Client: The target is a DUF4259 domain-containing protein from Planctomycetota: MGSWGPGIFDNDAARDHLFEVTRELADQVEQALADATALKLTGKTTTNAELAETLDAVLPNIEIICVLHESLGGGFLPEPESAAEWQSQFEQLAETSTAERRDVIRETFERLLRLAEQCWEE

The starting nanobody, numbered sequentially, is: EVQLVESGGGLVQAGGSLRLSCAASGFTSRNYITYWYRQAPGKEREWVAAIAYTGLTAYADSVKGRFTISRDNSKNTVYLQMNSLKPEDTAVYYCNVGLYDGKTWIDDYWGQGTQVTVSS

This is the structural model for those sequences.
């Protein structure tokens, strides 16, 4: 178990913890998207606007993942293909949102995708 | 070995309220949706409401605004709050759980049903 400085995150144990915390945030996003998809496939669907209301609860997870990665240089990031798929699903569910809200959602996922592409290239 | 037990049915006057419960046990994943269906005598079973593990909900048009589905994950229990009840709501109410993996339905389970009778 390595350590390279006096900072709270200057060791492998703290970095593993960061990864686990951010992995859980990502798992919540995936579960919410899976549930939304399953409901739509029943043919007994709510509108996209109603589904989007619940998904608003997990959008901050994307922002948190990005901020933690940029600030600490680590944590879980999805594969680029997964990040792109998440973006497509959230944008589809936000079709009835304001143009301003849709722009914020797009920009948030573009930020995630850039981080994921840089990470997974290596 | 998923098991579902409904409760809370009974007789109520029109305009009244009832709360149904569906207690579940035996789940091994979060990939499931819980439904309420109802069946009146001589009619086909009809869907009423659904709730996913994450709290996403859906309602049939005939009950929107009057019925509320909710869940308590600590008790593995789903509730159906029925307000402004009408004689047309009289039926046996069934809890149903559908399991899924990705986009595929794997299996489903049904409770025994609970009778709701709304008198005029």
């Amino acid at each position: 178990m390595g350590s390279w400085g006096p900072g709270i995150f200057d060791n492998d144990a703290a970095r593993d913890h960061l990864f686990e915390v951010t992995r859980e945030l990502a798992d919540q996003v995936e579960q919410a998207l899976a549930d939304a998809t399953a409901l739509k496939l029943t043919g007994k669907t709510t509108t996209n606007a109603e589904l989007a209301e619940t998904l608003d609860a997990v959008l901050p997870n994307i922002e948190i993942i990005c901020v933690l990665h940029e600030s600490l240089g680590g944590g879980f990031l999805p594969e680029p293909e997964s990040a792109a798929e998440w973006q497509s699903q959230f944008e589809q569910l936000a079709e009835t949102s304001t143009a301003e809200r849709r722009d914020v959602i797009r920009e948030t996922f573009e930020r995630l995708l850039r981080l994921a592409e840089q990470c997974w290239e290596e | 070995e998923v098991q579902l037990v409904e409760s809370g049915g009974g007789l109520v006057q029109a305009g009244g309220s009832l709360r149904l419960s569906c207690a579940a046990s035996g789940f091994t994943s979060r990939n499931y949706i819980t439904y309420w269906y109802r069946q009146a005598p001589g009619k086909e079973r009809e869907w009423v409401a659904a709730i996913a593990y994450t709290g996403l909900t859906a309602y049939a048009d005939s009950v929107k605004g009057r019925f509320t589905i909710s869940r308590d994950n600590s008790k593995n229990t789903v509730y159906l709050q029925m307000n402004s009840l009408k004689p047309e709501d009289t039926a046996v109410y069934y809890c149903n759980v559908g399991l899924y993996d990705g986009k595929t339905w794997i299996d489903d389970y049904w409770g025994q049903g609970t009778q709701v009778t709304v008198s005029s």

Consultant: Every structure and effect here is computed, and none is confirmed by experiment.

Client: Does the binder's Ala52Thr variant gain or lose affinity?

Consultant: It gains a great deal of predicted affinity. Ala52, in CDR2, only rests against the target's helical Asp35. Threonine adds a hydrogen bond to that aspartate and packs against target Leu39, so its hydroxyl and methyl seem to suit this half-polar, half-greasy spot. The binder's Tyr53 backbone also bonds to Asp35, though its Tyr35 leaves target Thr42. This becomes the parent sequence.

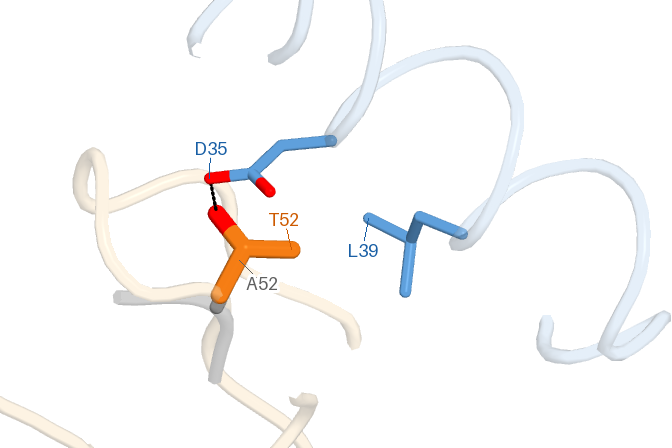
Ala52Thr beside target Asp35 and Leu39, with the old side chain gray, the new one orange and the target blue. Here and below, any dashes link polar atoms that lie close in one sampled model; the text follows the consensus of the predictions, so the two can differ.

Client: Does Thr57Lys hurt or help binding?

Consultant: It helps, by prediction. This CDR2 position keeps its backbone hydrogen bond to Thr46 in a target loop, while the long, positive lysine reaches target Glu50. The resulting salt bridge probably explains the gain, and Lys57 is carried forward.

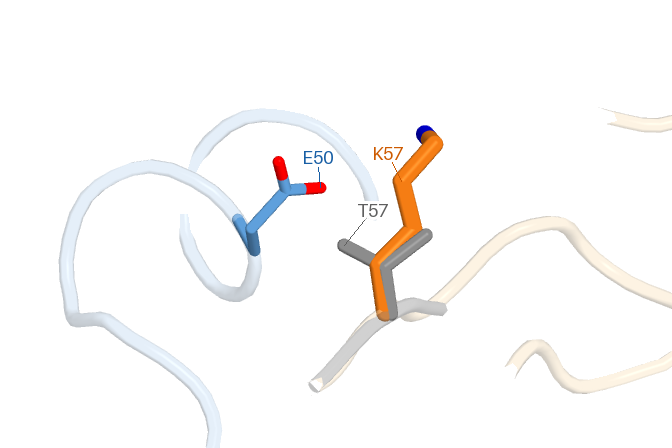
Thr57Lys with target Glu50.

Client: True or false: Trp105Leu would cost some binding.

Consultant: True, much of the predicted binding is lost. Trp105, in CDR3, lies against target Ala38 and Thr42, whereas the smaller leucine finds no lasting contact. The binder's Tyr100 also loses its hold on target Ala34, suggesting that the broad ring helps position the loop. Trp105 stays.

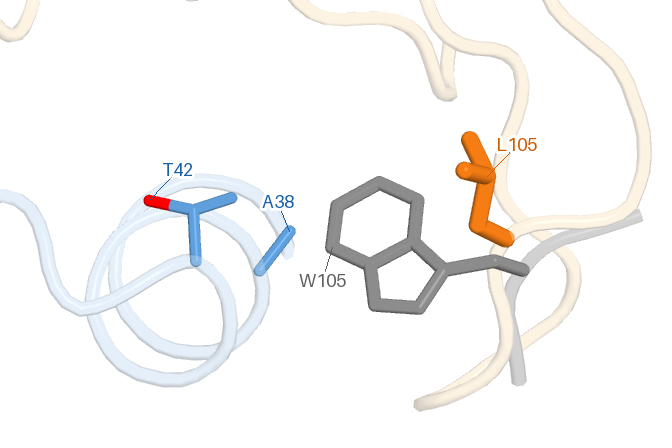
Trp105Leu with target Ala38 and Thr42.

Client: Will Gly55Asp, Ala58Ile and Tyr100Glu together engage the target more strongly?

Consultant: No, far less strongly in the prediction, which finds no reliable binding arrangement. In the parent sequence, Gly55 grazes target Glu50, Ala58 packs against target Lys44, and Tyr100 hydrogen-bonds to target Gln31, Ala34 and Asp35. New acids near Glu50 and Asp35 could be repelled, and isoleucine could crowd Lys44, but the effects cannot be separated. All three are dropped.

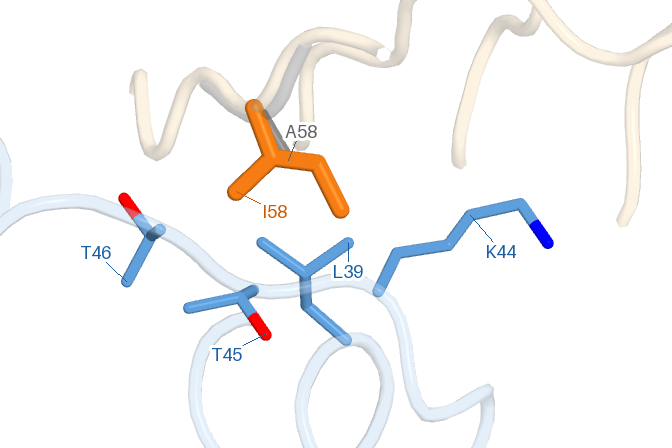
Ala58Ile laid onto the parent's pose, with target Leu39, Lys44, Thr45 and Thr46.

Client: I only have budget for variants that improve binding. Does Tyr53Asp with Ala58Gly and Tyr59Phe qualify?

Consultant: It doesn't; predicted binding falls sharply, with no convincing docked position. Tyr53 bonds through its backbone to target Asp35, so aspartate there may bring like charges together. Glycine removes the methyl that meets target Lys44, while Tyr59 only brushes target Thr45. No single replacement can be blamed, and the parent sequence stands.

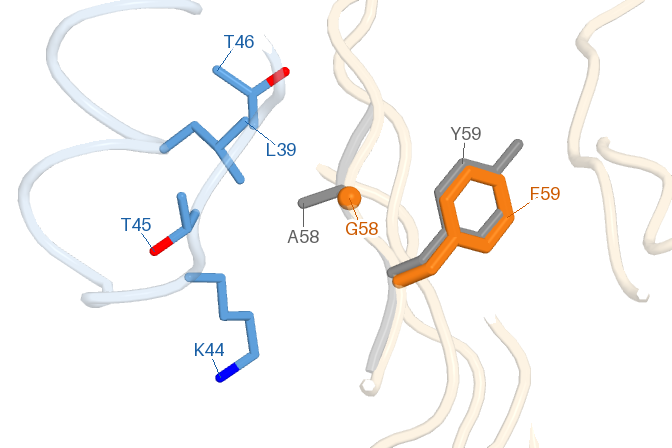
Ala58Gly and Tyr59Phe laid onto the parent's pose, with target Leu39, Lys44, Thr45 and Thr46.

Client: So if I introduce Leu56Val, does binding go down?

Consultant: Yes, it is predicted to drop steeply. Leu56, in CDR2, nestles among target Ala36, Leu39, Thr46, Glu50 and Leu51. With valine, the complex cannot be modelled confidently. Valine is also hydrophobic, but it is shorter and branches nearer the backbone, so it probably fills this site poorly. Leu56 stays.

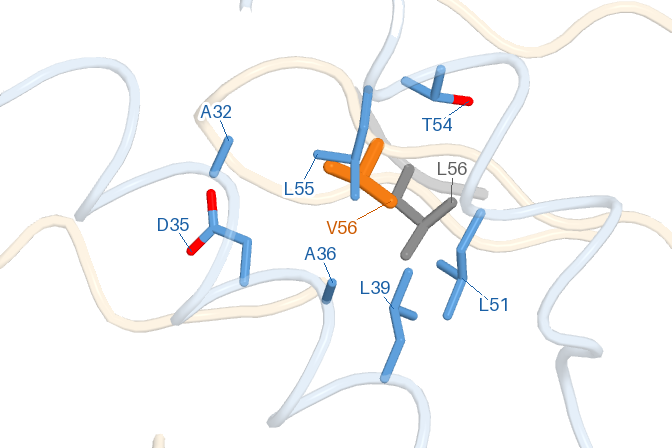
Leu56Val with target residues including Ala36, Leu39 and Leu51.

Client: Does Ile33Leu gain or lose affinity against the parent sequence?

Consultant: It loses predicted affinity. Both side chains at this CDR1 position pack against target Ala38 and Leu39. Elsewhere, the binder's Ala58 gains contact with Leu39 and its Lys103 leaves target Thr37. These shifts don't clearly explain the loss, though different branching may alter the fit. Ile33 stays.

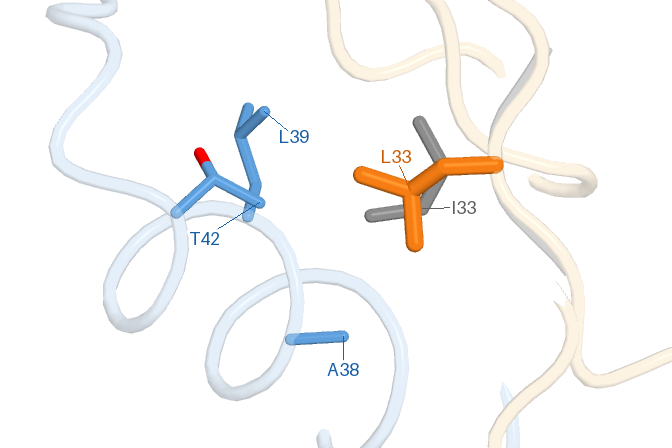
Ile33Leu with target Ala38, Leu39 and Thr42.

Client: Do Thr54Ser, Gly55Arg and Tyr100Phe together hurt or help?

Consultant: They help predicted binding. Serine keeps threonine's side-chain and backbone hydrogen bonds to target Asp35, with less packing. Arg55 merely skims the target's Thr54. Phe100 gives up tyrosine's hydrogen bonds but still lies against target Ala38, and the binder's Tyr53 now meets target Gln31. The contacts offer no clear reason for the gain, so all three join the parent sequence without individual credit.

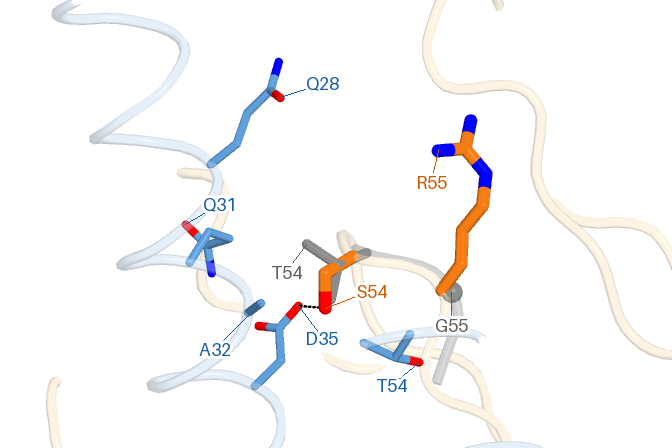
Thr54Ser and Gly55Arg with target residues including Gln31, Ala32, Asp35 and Thr54.

Client: True or false: Phe100Arg would cost some binding.

Consultant: True, and the predicted loss is large. Arginine still touches target Ala38, but the binder's Asn31 loses its hydrogen bond to target Gln31. A flexible, charged chain probably suits this nonpolar patch less well than the ring of phenylalanine or tyrosine. Phe100 stays.

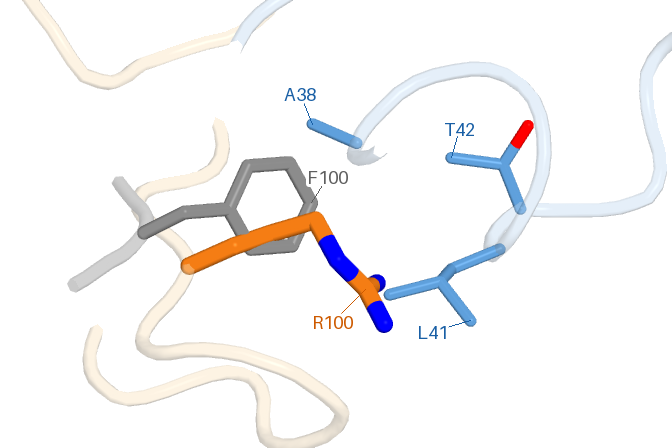
Phe100Arg with target Ala38, Leu41 and Thr42.

Client: Will Asn31Phe, Ser54Asp and Tyr59Phe give stronger engagement?

Consultant: No, the prediction is much weaker, with no trustworthy placement. Phenylalanine cannot make Asn31's side-chain hydrogen bond to target Gln31, and aspartate puts a negative charge where Ser54 bonds to target Asp35. Tyr59 has only glancing contact with target Thr45 and Glu50. The first two are plausible causes, but neither is isolated. None is kept.

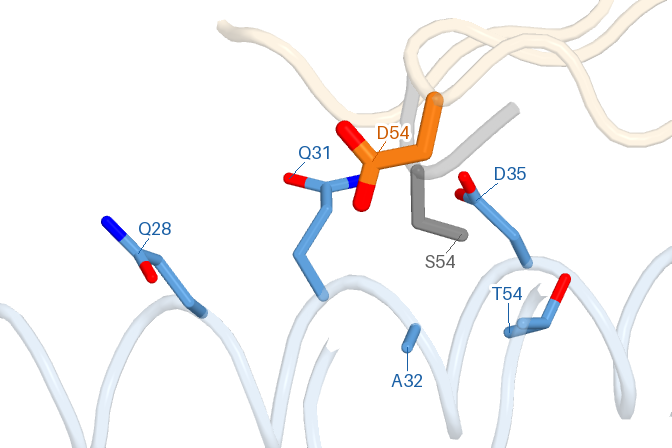
Ser54Asp with target residues including Gln31, Ala32 and Asp35.

Client: Does Thr52Ala with Ser54Thr and Arg55Gly earn a place in my budget?

Consultant: It doesn't; predicted binding goes far down, and the binder's position becomes uncertain. Alanine gives up Thr52's hydrogen bond to target Asp35 and its packing on Leu39, which fits the earlier gain from threonine. Yet all three residues come from the starting design, which does dock, so their effect seems to depend on the other replacements. The parent sequence stands.

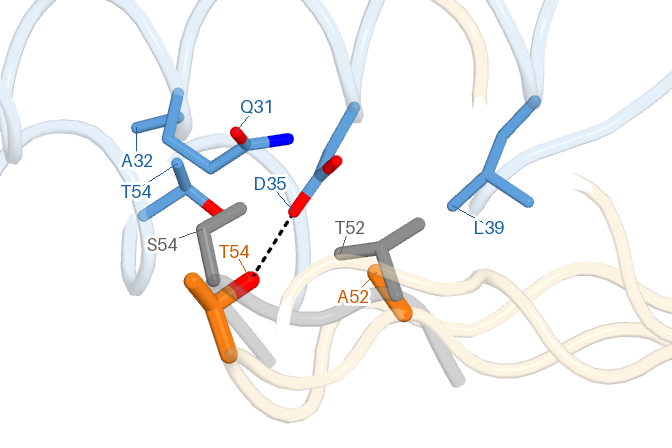
Ser54Thr and Thr52Ala with target residues including Ala32, Asp35 and Leu39.

Client: If I introduce Thr52Tyr, Arg55His and Leu56Trp, does binding go down?

Consultant: Yes, heavily in the prediction, and no credible complex emerges. Thr52 and Leu56 both sit against target Leu39, where large rings may not fit, while Arg55 hardly reaches the target. Crowding is a likely explanation, though the replacements are not separated. All are discarded.

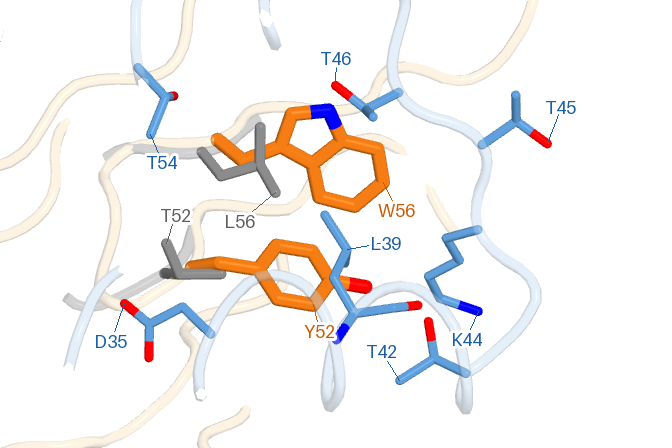
Leu56Trp and Thr52Tyr laid onto the parent's pose, with target residues including Asp35, Leu39 and Thr46.

Client: Does Arg30Pro gain or lose affinity?

Consultant: It loses a lot of predicted affinity. Proline preserves this CDR1 position's packing and backbone bond with target Gln31, but forfeits arginine's salt bridge to target Glu24. The missing charge, and perhaps a stiffer loop, appear to outweigh new packing by the binder's Ala58 and Phe100. Arg30 stays.

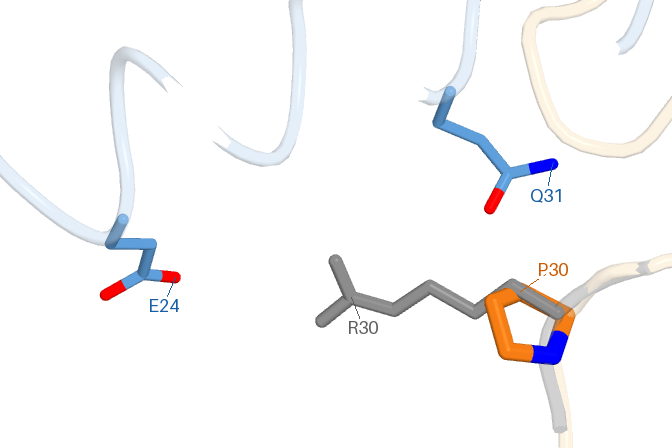
Arg30Pro with target Glu24 and Gln31.

Client: Does Ile33Val hurt or help?

Consultant: It hurts predicted binding. Valine is one carbon shorter and only grazes target Ala38 and Leu39, where isoleucine packs. Since leucine also falls short, both length and branching seem to matter. Ile33 is retained.

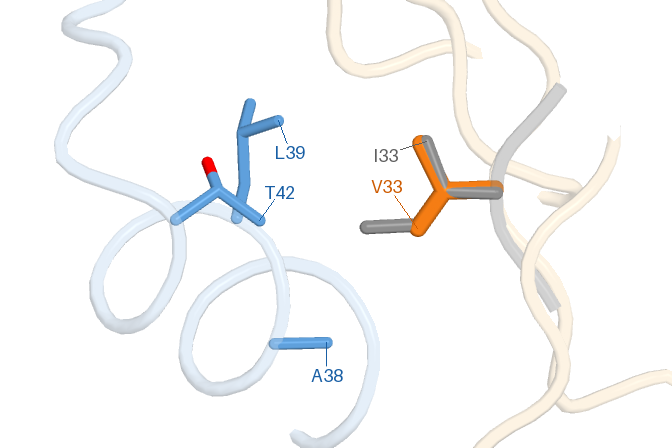
Ile33Val with target Ala38, Leu39 and Thr42.

Client: True or false: Arg55Ser would cost some binding.

Consultant: False; predicted binding is about the same. Arginine only brushes the target's Thr54, and serine brushes that residue and Glu50. This suggests that arginine's charge is not essential to the earlier three-replacement gain. With no improvement, Arg55 remains.

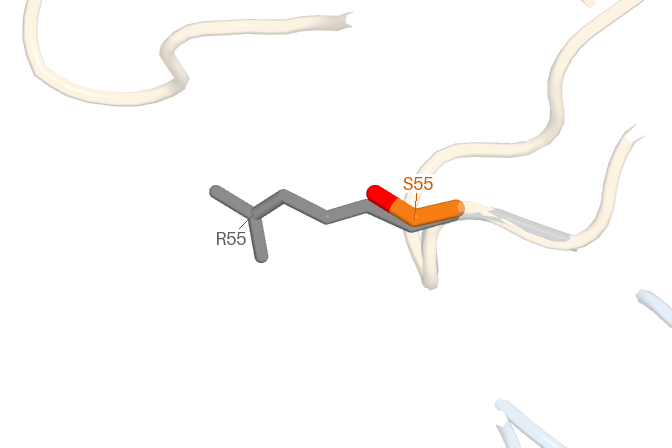
Ser55 in place of Arg55, with no target residue close enough to be drawn.

Client: Will Ser54Pro let the binder engage more strongly?

Consultant: No, far less strongly by prediction, and no dependable arrangement is found. Ser54 holds target Asp35 through both side chain and backbone. Proline has neither a hydroxyl nor a backbone NH, so it probably loses both bonds and may distort CDR2. Ser54 stays.

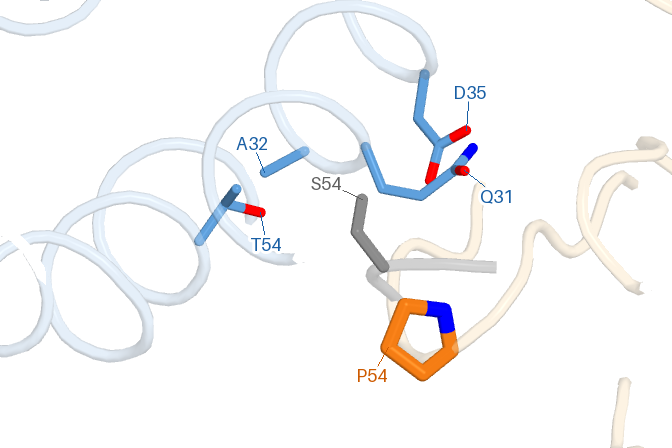
Ser54Pro with target Gln31, Ala32, Asp35 and Thr54.

Client: Which design comes out best?

Consultant: The one carrying Ala52Thr, Thr54Ser, Gly55Arg, Thr57Lys and Tyr100Phe, with a confidently modelled interface and far better predicted binding than the start: EVQLVESGGGLVQAGGSLRLSCAASGFTSRNYITYWYRQAPGKEREWVAAITYSRLKAYADSVKGRFTISRDNSKNTVYLQMNSLKPEDTAVYYCNVGLFDGKTWIDDYWGQGTQVTVSS

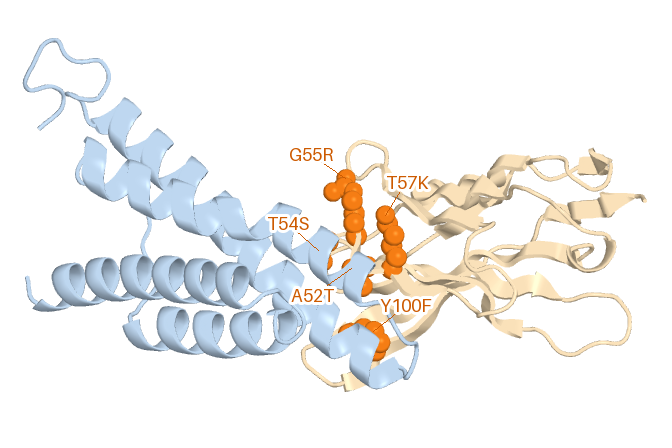
The final complex, with the target pale blue, the binder pale orange and the side chains changed from the start as orange spheres.

Client: What does this target want from a binder?

Consultant: The predictions favor small hydroxyl side chains at binder positions 52 and 54, joining the backbone of CDR2 in hydrogen bonds to target Asp35. They favor closely fitted hydrophobic residues around target Ala38 and Leu39: isoleucine at binder position 33, leucine at 56 and an aromatic ring at 100. Trp105 is also preferred to leucine, although it shows no steady contact in the final complex. Positive charges suit binder positions 30 and 57, near target Glu24 and Glu50, while 55 accepts arginine or serine.

They argue against shortening those hydrophobic residues, arginine at 100, and proline at 30 or 54. Acids near target Asp35 and bulky rings at binder positions 52 and 56 also look unfavorable, though that evidence comes only from combined replacements.